User: How can a nanobody grip a site that mixes hydrophobic side chains with acids, arginines and histidines? My target is a DUF5659 domain-containing protein from Candidatus Uhrbacteria.

Target: MKNEIVKNSDLGVSACWLAKGGILERLEPIDHRRVAFVFQLEDWMKADEQRFWNDTLLINAKAYFSAIKELKLRLHASSGTTL

Starting nanobody: QVQLQESGGGLVQAGGSLRLSCAASGSISSIYLMGWYRQAPGKEREFVATIFIAGLIYYADSVKGRFTISRDNAKNTVYLQMNSLKPEDTAVYYCAVGPGYSSSGDDSNLYWGQGTQVTVSS

Folding the sequences together gives this model.
């Protein structure tokens, strides 16, 4: 097992983590309406989540757009490992 | 705009079966979740079953083993096979679809069908 994990059901925050090189492990249901994007925990991730909500996060625009597309592809492709 | 077309409700004897269908059309490119909720008279709407586009499935405890949810992604249609029906299953059943994730802290984008009545007589 690698170190700790961090989860977020928000597409925007998760795309920021992915765009900055976060490792997406799997998708897993949080409840009957939402999945969470599950990442390997990195020490910068929680701080960047705060910056995202405070409108102070700077990120490469093309990297962010590509990350959004990747997460949506993962929603289409089964990650069945999270059931 | 999302349009939902439900069918399959009706009256059935206890122990019987019904199959509900719901086809989604319109602006559905970001719809990764489909499912069923129900509302009995005088009660709040409750979760029954949901299925994500990748095949992840979630059931309410009260229907596990009796109900089966499935979807046909090519037709954007979700089904609910209801077996071993009980009078307690009597309700209006609503098709619901949504993104299956949060966006900017909001998670409220379920689109609802008109509902179809299921009545289970004893």

Advisor: It has to cover nonpolar surface without leaving polar groups buried and unpaired. The target presents a loop carrying His32 and Arg33, strands bearing Leu27, Pro29 and Val35, and a helix with Leu75 and His76. All structures and binding effects here are computed rather than measured. Numbering runs sequentially along each chain, without an antibody scheme, and each variant is compared with the reference, the best design so far.

User: Is Y58R with L110E an upgrade?

Advisor: No, a predicted downgrade. In the reference, binder Tyr58 rests against target Asp31 and His32, and binder Leu110 against target Arg33. The variant cannot be placed reliably, so it is only an inference that charged side chains replace this packing poorly.

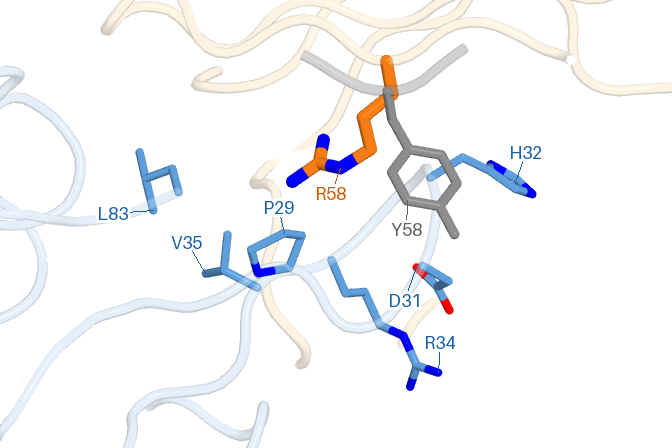
Y58R near target Pro29, Asp31 and His32, with the old side chain gray, the new one orange and target residues blue. The close-ups each come from a single predicted structure, whose polar contacts are dashed; only those that persist from model to model count as bonds in the text.

User: Summarise the binding consequence of Y58L, S104G and G105D.

Advisor: Essentially unaltered binding is predicted, so the reference stays. Binder Leu58 keeps target His32 and trades Asp31 for Pro29. Binder Gly104 retains the hydrogen bond to target Asp10, which needs only backbone, while binder Asp105 loses the one its glycine makes.

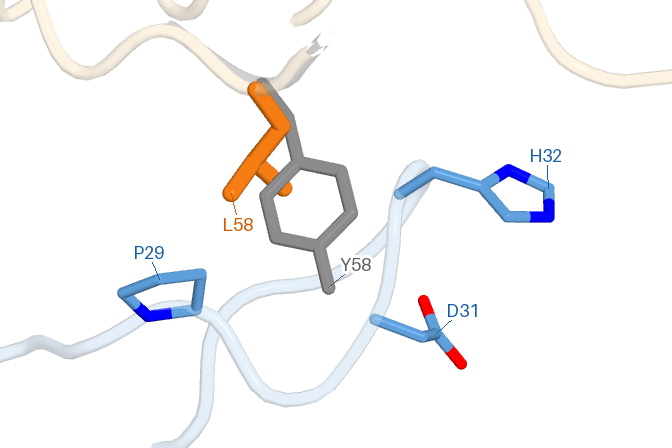
Y58L beside target Pro29, Asp31 and His32.

User: Would G100Y with S104T outcompete the reference?

Advisor: Plausibly not; they look evenly matched in prediction, and neither substitution is kept. Binder positions 100 and 104 lose backbone hydrogen bonds to target Val35 and Asp10, respectively. Binder Leu56 meanwhile gains target Leu27, Glu28 and Val35, which may compensate.

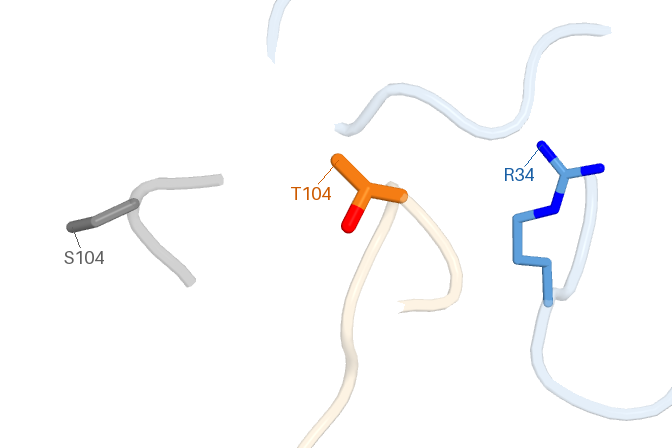
S104T near target Arg34, with the old binder laid onto the new pose.

User: Is Y32F with L56F an upgrade?

Advisor: Yes, a predicted upgrade, and it becomes the reference. In CDR1, Phe32 keeps target Leu75 and His76 and adds Lys72. In CDR2, position 56 leaves target Leu83 for Leu27, Pro29 and Val35. A flat aromatic ring probably suits that nonpolar strand surface, though neither substitution is tested alone.

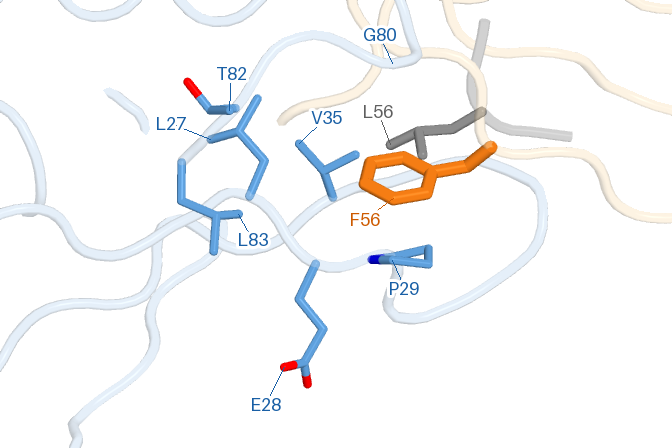
L56F with target Leu27, Pro29, Val35 and Leu83.

User: What do Y58W and G100E together do to binding?

Advisor: Greatly enhanced binding is predicted, and both carry forward. Binder Trp58 keeps tyrosine's contacts with target Pro29, Asp31 and His32, adds Ile30, and hydrogen-bonds to the Asp31 backbone. Binder Glu100 gives up glycine's backbone bond to target Val35 and only grazes His76. The indole, with its broad face and NH donor, is the likelier contributor, but the effects are not separated.

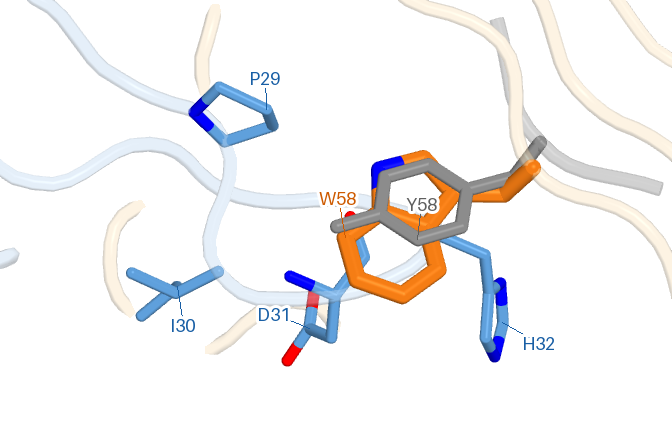
Y58W against target Pro29, Ile30, Asp31 and His32.

User: Would I53V with P99E outcompete this reference?

Advisor: No, it is expected to lose heavily. Binder Val53 still touches target His76 and adds a backbone bond to Ser79. However, the hydrogen bonds to target His76 from binder Ser30 and the Pro99 backbone disappear. Losing proline's rigidity may unsettle CDR3, despite a new salt bridge between binder Glu100 and target Lys72.

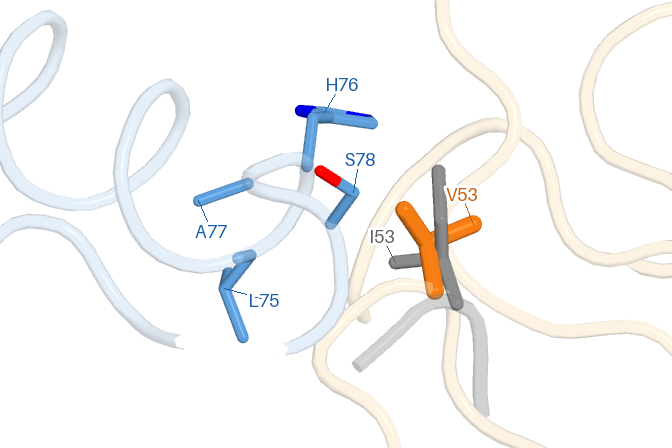
I53V near target Leu75, His76, Ala77 and Ser78.

User: Is the combination of A54I, G105P and N109D an upgrade?

Advisor: Yes, a computed upgrade, and all three enter the reference. Where binder Ala54 only brushes target Ala77 and Ser78, Ile54 reaches target Leu27, Leu75 and Ala77. Binder Pro105 exchanges a backbone bond to target Arg33 for packing against Arg33 and Arg34, while binder Asp109 makes little contact. The added nonpolar coverage plausibly outweighs a lost salt bridge from binder Asp107 to target Arg33.

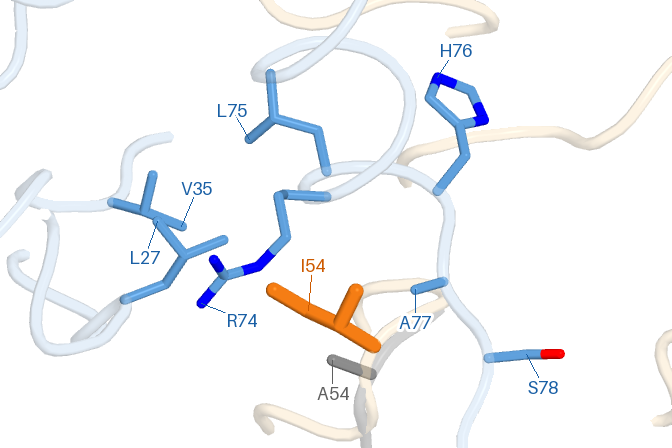
A54I among target Leu27, Leu75 and Ala77.

User: Summarise the effect of S30T with F52Y.

Advisor: Sharply reduced binding is predicted. Binder Thr30 preserves the hydrogen bond to target His76. Binder Tyr52 keeps phenylalanine's contacts and adds bonds to the backbone of target Asp31, Arg33 and Arg34, yet binder Leu33, Ile53 and Ile54 each lose packing. Accommodating the hydroxyl may shift its neighbours, so extra hydrogen bonds need not help.

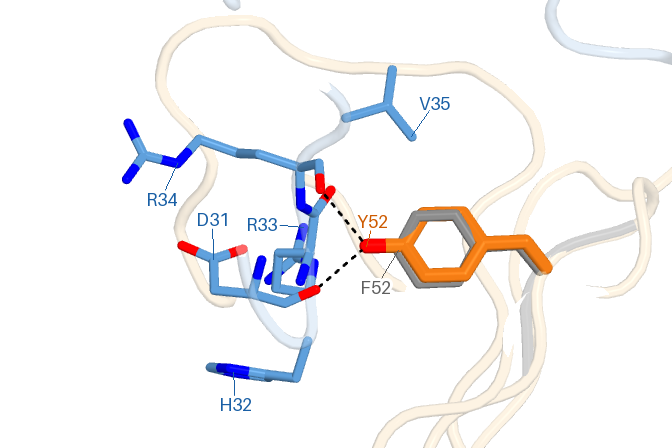
F52Y beside target Asp31 through Val35.

User: Would F52L with Y101D outcompete the reference?

Advisor: No, it is predicted to lose by a wide margin, and no dependable pose emerges. In the reference, binder Phe52 lies along target His32 through Val35. Binder Tyr101 contacts target Arg34, Val35, Phe37 and Leu75 and bonds to the Ser9 and Val35 backbone. Removing both rings probably hollows out the interface.

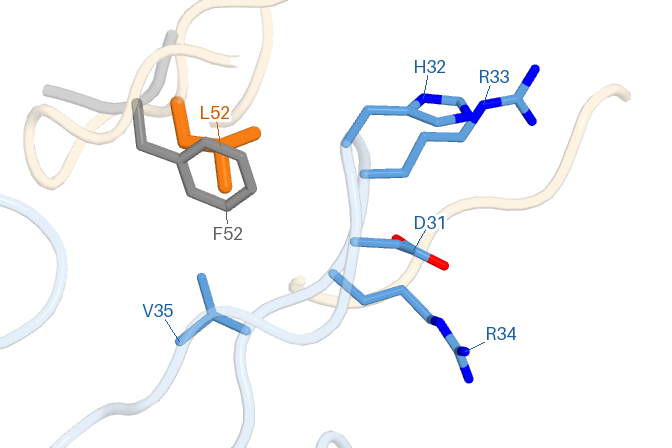
F52L near target His32, Arg33, Arg34 and Val35.

User: Is T50Y with W58N an upgrade?

Advisor: No, a large predicted downgrade, with the binding geometry uncertain. Binder Thr50 normally touches target His32 and bonds to its backbone. Tyrosine may be too bulky there, while asparagine is unlikely to match tryptophan's coverage of target Pro29 through His32.

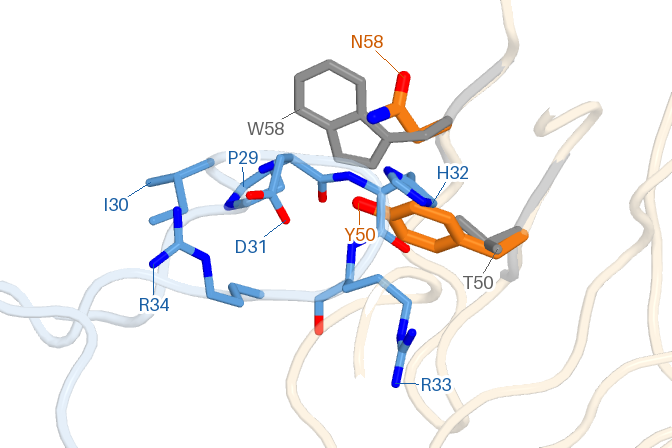
W58N and T50Y near target Pro29 through Arg34, with the variant laid onto the earlier design's pose.

User: How does binding respond to F32Y with Y101F?

Advisor: It is reduced in the prediction. Binder Tyr32 keeps target Leu75 and adds Val35, His76 and a bond to the Arg33 backbone. Binder Phe101 still meets target Phe37 and Leu75 but loses the bonds to the Ser9 and Val35 backbone. That suggests a useful hydroxyl at 101, although reverting position 32 could also cost something.

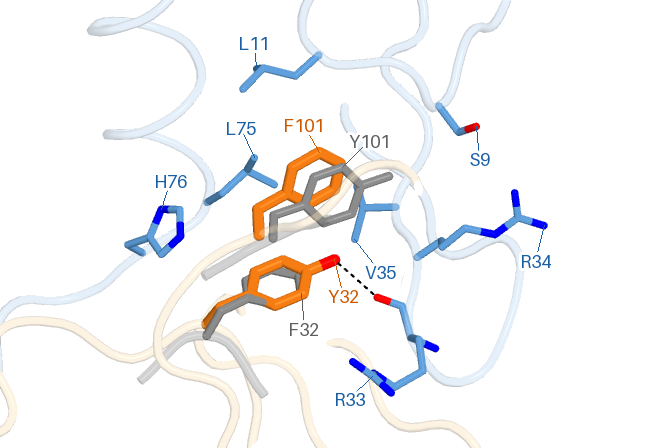
Y101F and F32Y with target Ser9, Arg33, Val35 and Leu75.

User: Would S30R with P105M beat the reference?

Advisor: No, the prediction has it losing. Binder Arg30 touches target His76 without serine's hydrogen bond. Binder Met105 keeps proline's partners and bonds through its backbone to target Arg33, while binder Asp106 loses such a bond. The missing serine bond or a looser CDR3 could be responsible.

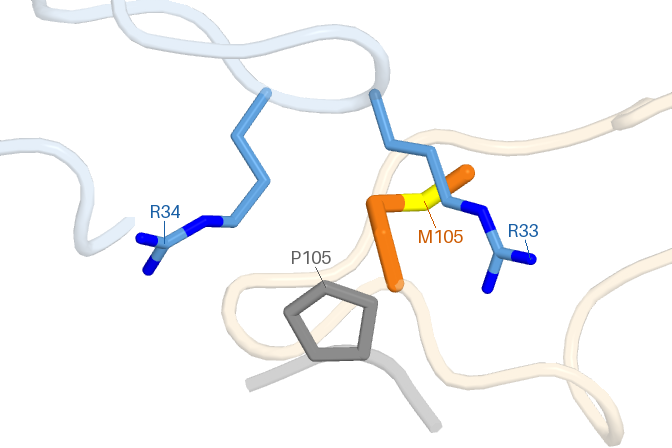
P105M beside target Arg33 and Arg34.

User: Is I54V with L110F an upgrade?

Advisor: No, a modelled downgrade. Binder Val54 retains target Leu75 but no longer reaches Leu27 or Ala77, whereas binder Phe110 meets target Arg33 just as leucine does. Valine, one carbon smaller than isoleucine, may be too short to span strand and helix.

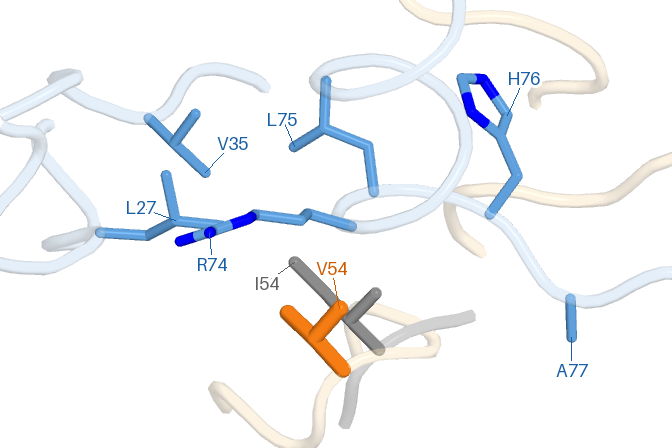
I54V among target Leu27, Leu75 and Ala77.

User: Summarise the consequence of F52W, F56E and D106K.

Advisor: Much weaker binding is predicted. Binder Trp52 adds target Pro29 and a bond to the His32 backbone, and binder Lys106 keeps the backbone bond to target Arg33. But binder Glu56 retains only target Pro29, and binder Ile54 loses target Leu27 and Leu75. Extra bulk at 52 and charge at 56 may both disturb the nonpolar patch.

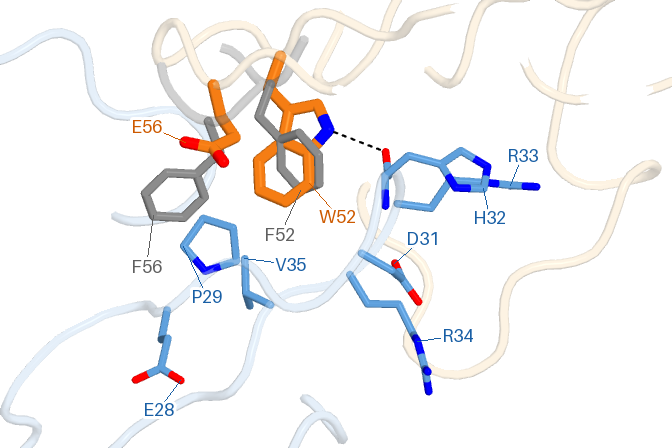
F52W and F56E near target Glu28, Pro29, His32 and Val35.

User: Would a variant with S30D, Y101R and P105L outcompete the reference?

Advisor: No, it is expected to fall far behind. It has no trustworthy pose, so its contacts are unknown. Burying arginine where binder Tyr101 meets target Phe37 and Leu75 could be costly, but the bond to target His76 and the packing against target Arg33 and Arg34 are also at risk.

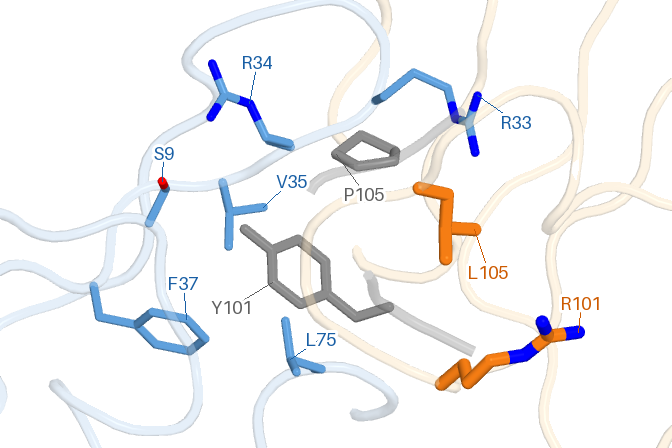
Y101R and P105L near target Arg33, Phe37 and Leu75, with the variant laid onto the earlier design's pose.

User: Is I53Q with S103D an upgrade?

Advisor: No, a steep predicted downgrade. Binder Gln53 gains a hydrogen bond to target His76 but loses Ser78. Binder Ser103 touches target Asp10 and bonds to the Leu11 backbone; aspartate forfeits that bond and puts a negative charge near target Asp10. Repulsion is a plausible part of the penalty.

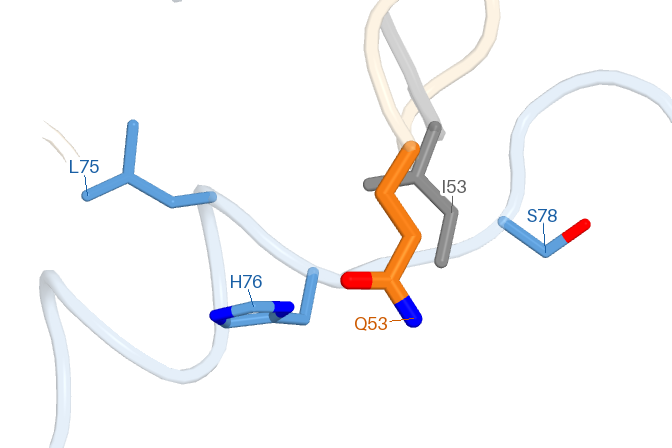
I53Q beside target Leu75, His76 and Ser78.

User: What is the binding consequence of I54Y with D106N?

Advisor: Strongly reduced binding is predicted, without a reliable placement. Tyrosine may not fit where binder Ile54 sits between target Leu27, Leu75 and Ala77. Binder Asp106 bonds to target Arg33 through its backbone, which asparagine could also do, though losing the charge may matter.

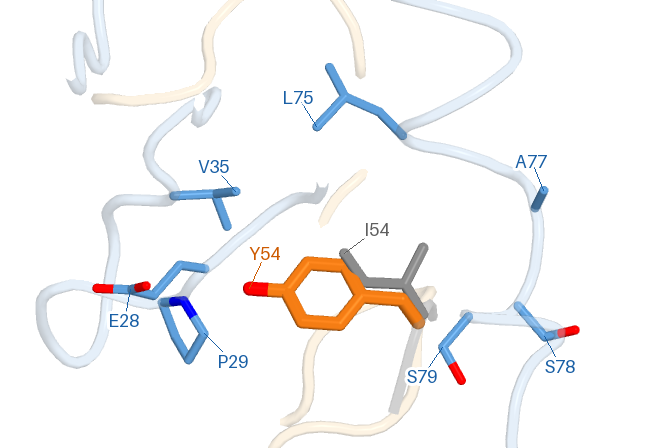
I54Y near target Val35, Leu75 and Ala77.

User: Would L33N with F56N outcompete the reference?

Advisor: No, it is computed to lose badly. Binder Leu33 leans on target Arg33, which asparagine scarcely reaches. Binder Asn56 keeps target Pro29 but drops Leu27, Glu28 and Val35, and binder Thr50 loses its bond to target His32. Small amides seem poor replacements for these hydrophobic surfaces.

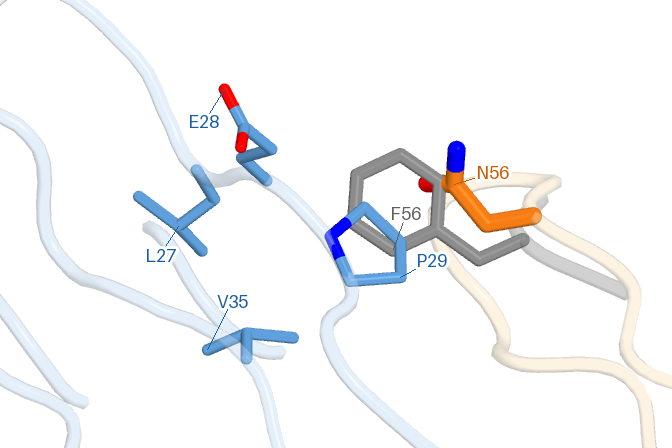
F56N with target Leu27, Glu28, Pro29 and Val35.

User: Is T50Y with P105Q an upgrade?

Advisor: No, a major predicted downgrade, and the pose is unresolved. The substitutions remove the threonine bonded to target His32 and the proline lying against target Arg33 and Arg34. Both variants containing T50Y fare very poorly, which fits crowding at that position without proving it.

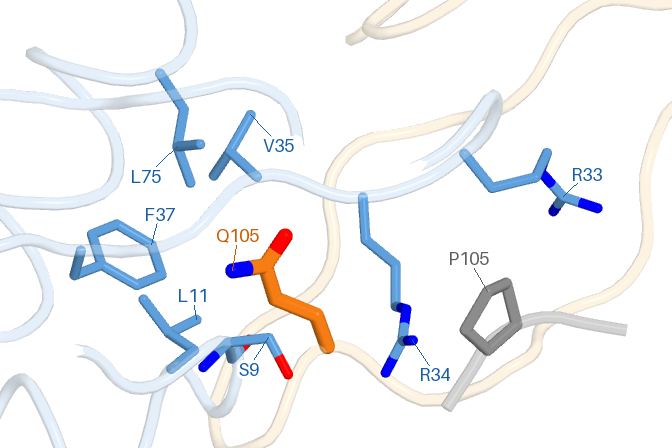
P105Q near target Arg33 and Arg34, with the variant laid onto the earlier design's pose.

User: Which design is best overall?

Advisor: The one carrying Y32F, A54I, L56F, Y58W, G100E, G105P and N109D. Its predicted binding is far better than the starting nanobody's, and its interface is modelled with confidence.

Final nanobody: QVQLQESGGGLVQAGGSLRLSCAASGSISSIFLMGWYRQAPGKEREFVATIFIIGFIWYADSVKGRFTISRDNAKNTVYLQMNSLKPEDTAVYYCAVGPEYSSSPDDSDLYWGQGTQVTVSS

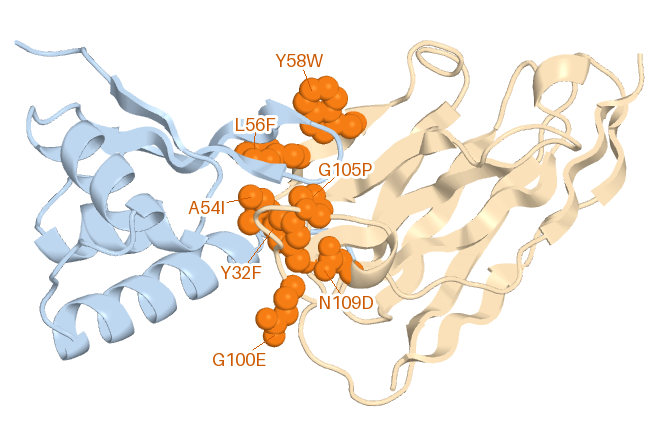
The final complex, with the target pale blue, the binder pale orange and side chains that differ from the start as orange spheres.

User: What does this target want from a binder?

Advisor: The predictions favor a closely fitted, hydrophobic CDR2, although individual preferences are inferred from combined substitutions. Binder Phe52 lines target His32 through Val35, binder Ile54 bridges target Leu27 and Leu75, and binder Phe56 covers target Leu27, Pro29 and Val35. Binder Trp58 adds a broad ring and a bond to the target Asp31 backbone. Around these, binder Phe32 and Ile53 meet the target helix, while binder Leu33, Pro105 and Leu110 rest against target Arg33.

Polar groups are favored where they fit an available partner: binder Ser30 with target His76, binder Tyr37 and Thr50 with target His32, binder Ser103 with the target Leu11 backbone, and binder Tyr101 with the backbone of target Ser9 and Val35.

The predictions argue against charged or small polar side chains at binder positions 56, 58 and 101, tyrosine at 50, resizing Phe52 or Ile54, and an acid beside target Asp10. They also discourage gaining hydrogen bonds or salt bridges at the expense of the nonpolar packing.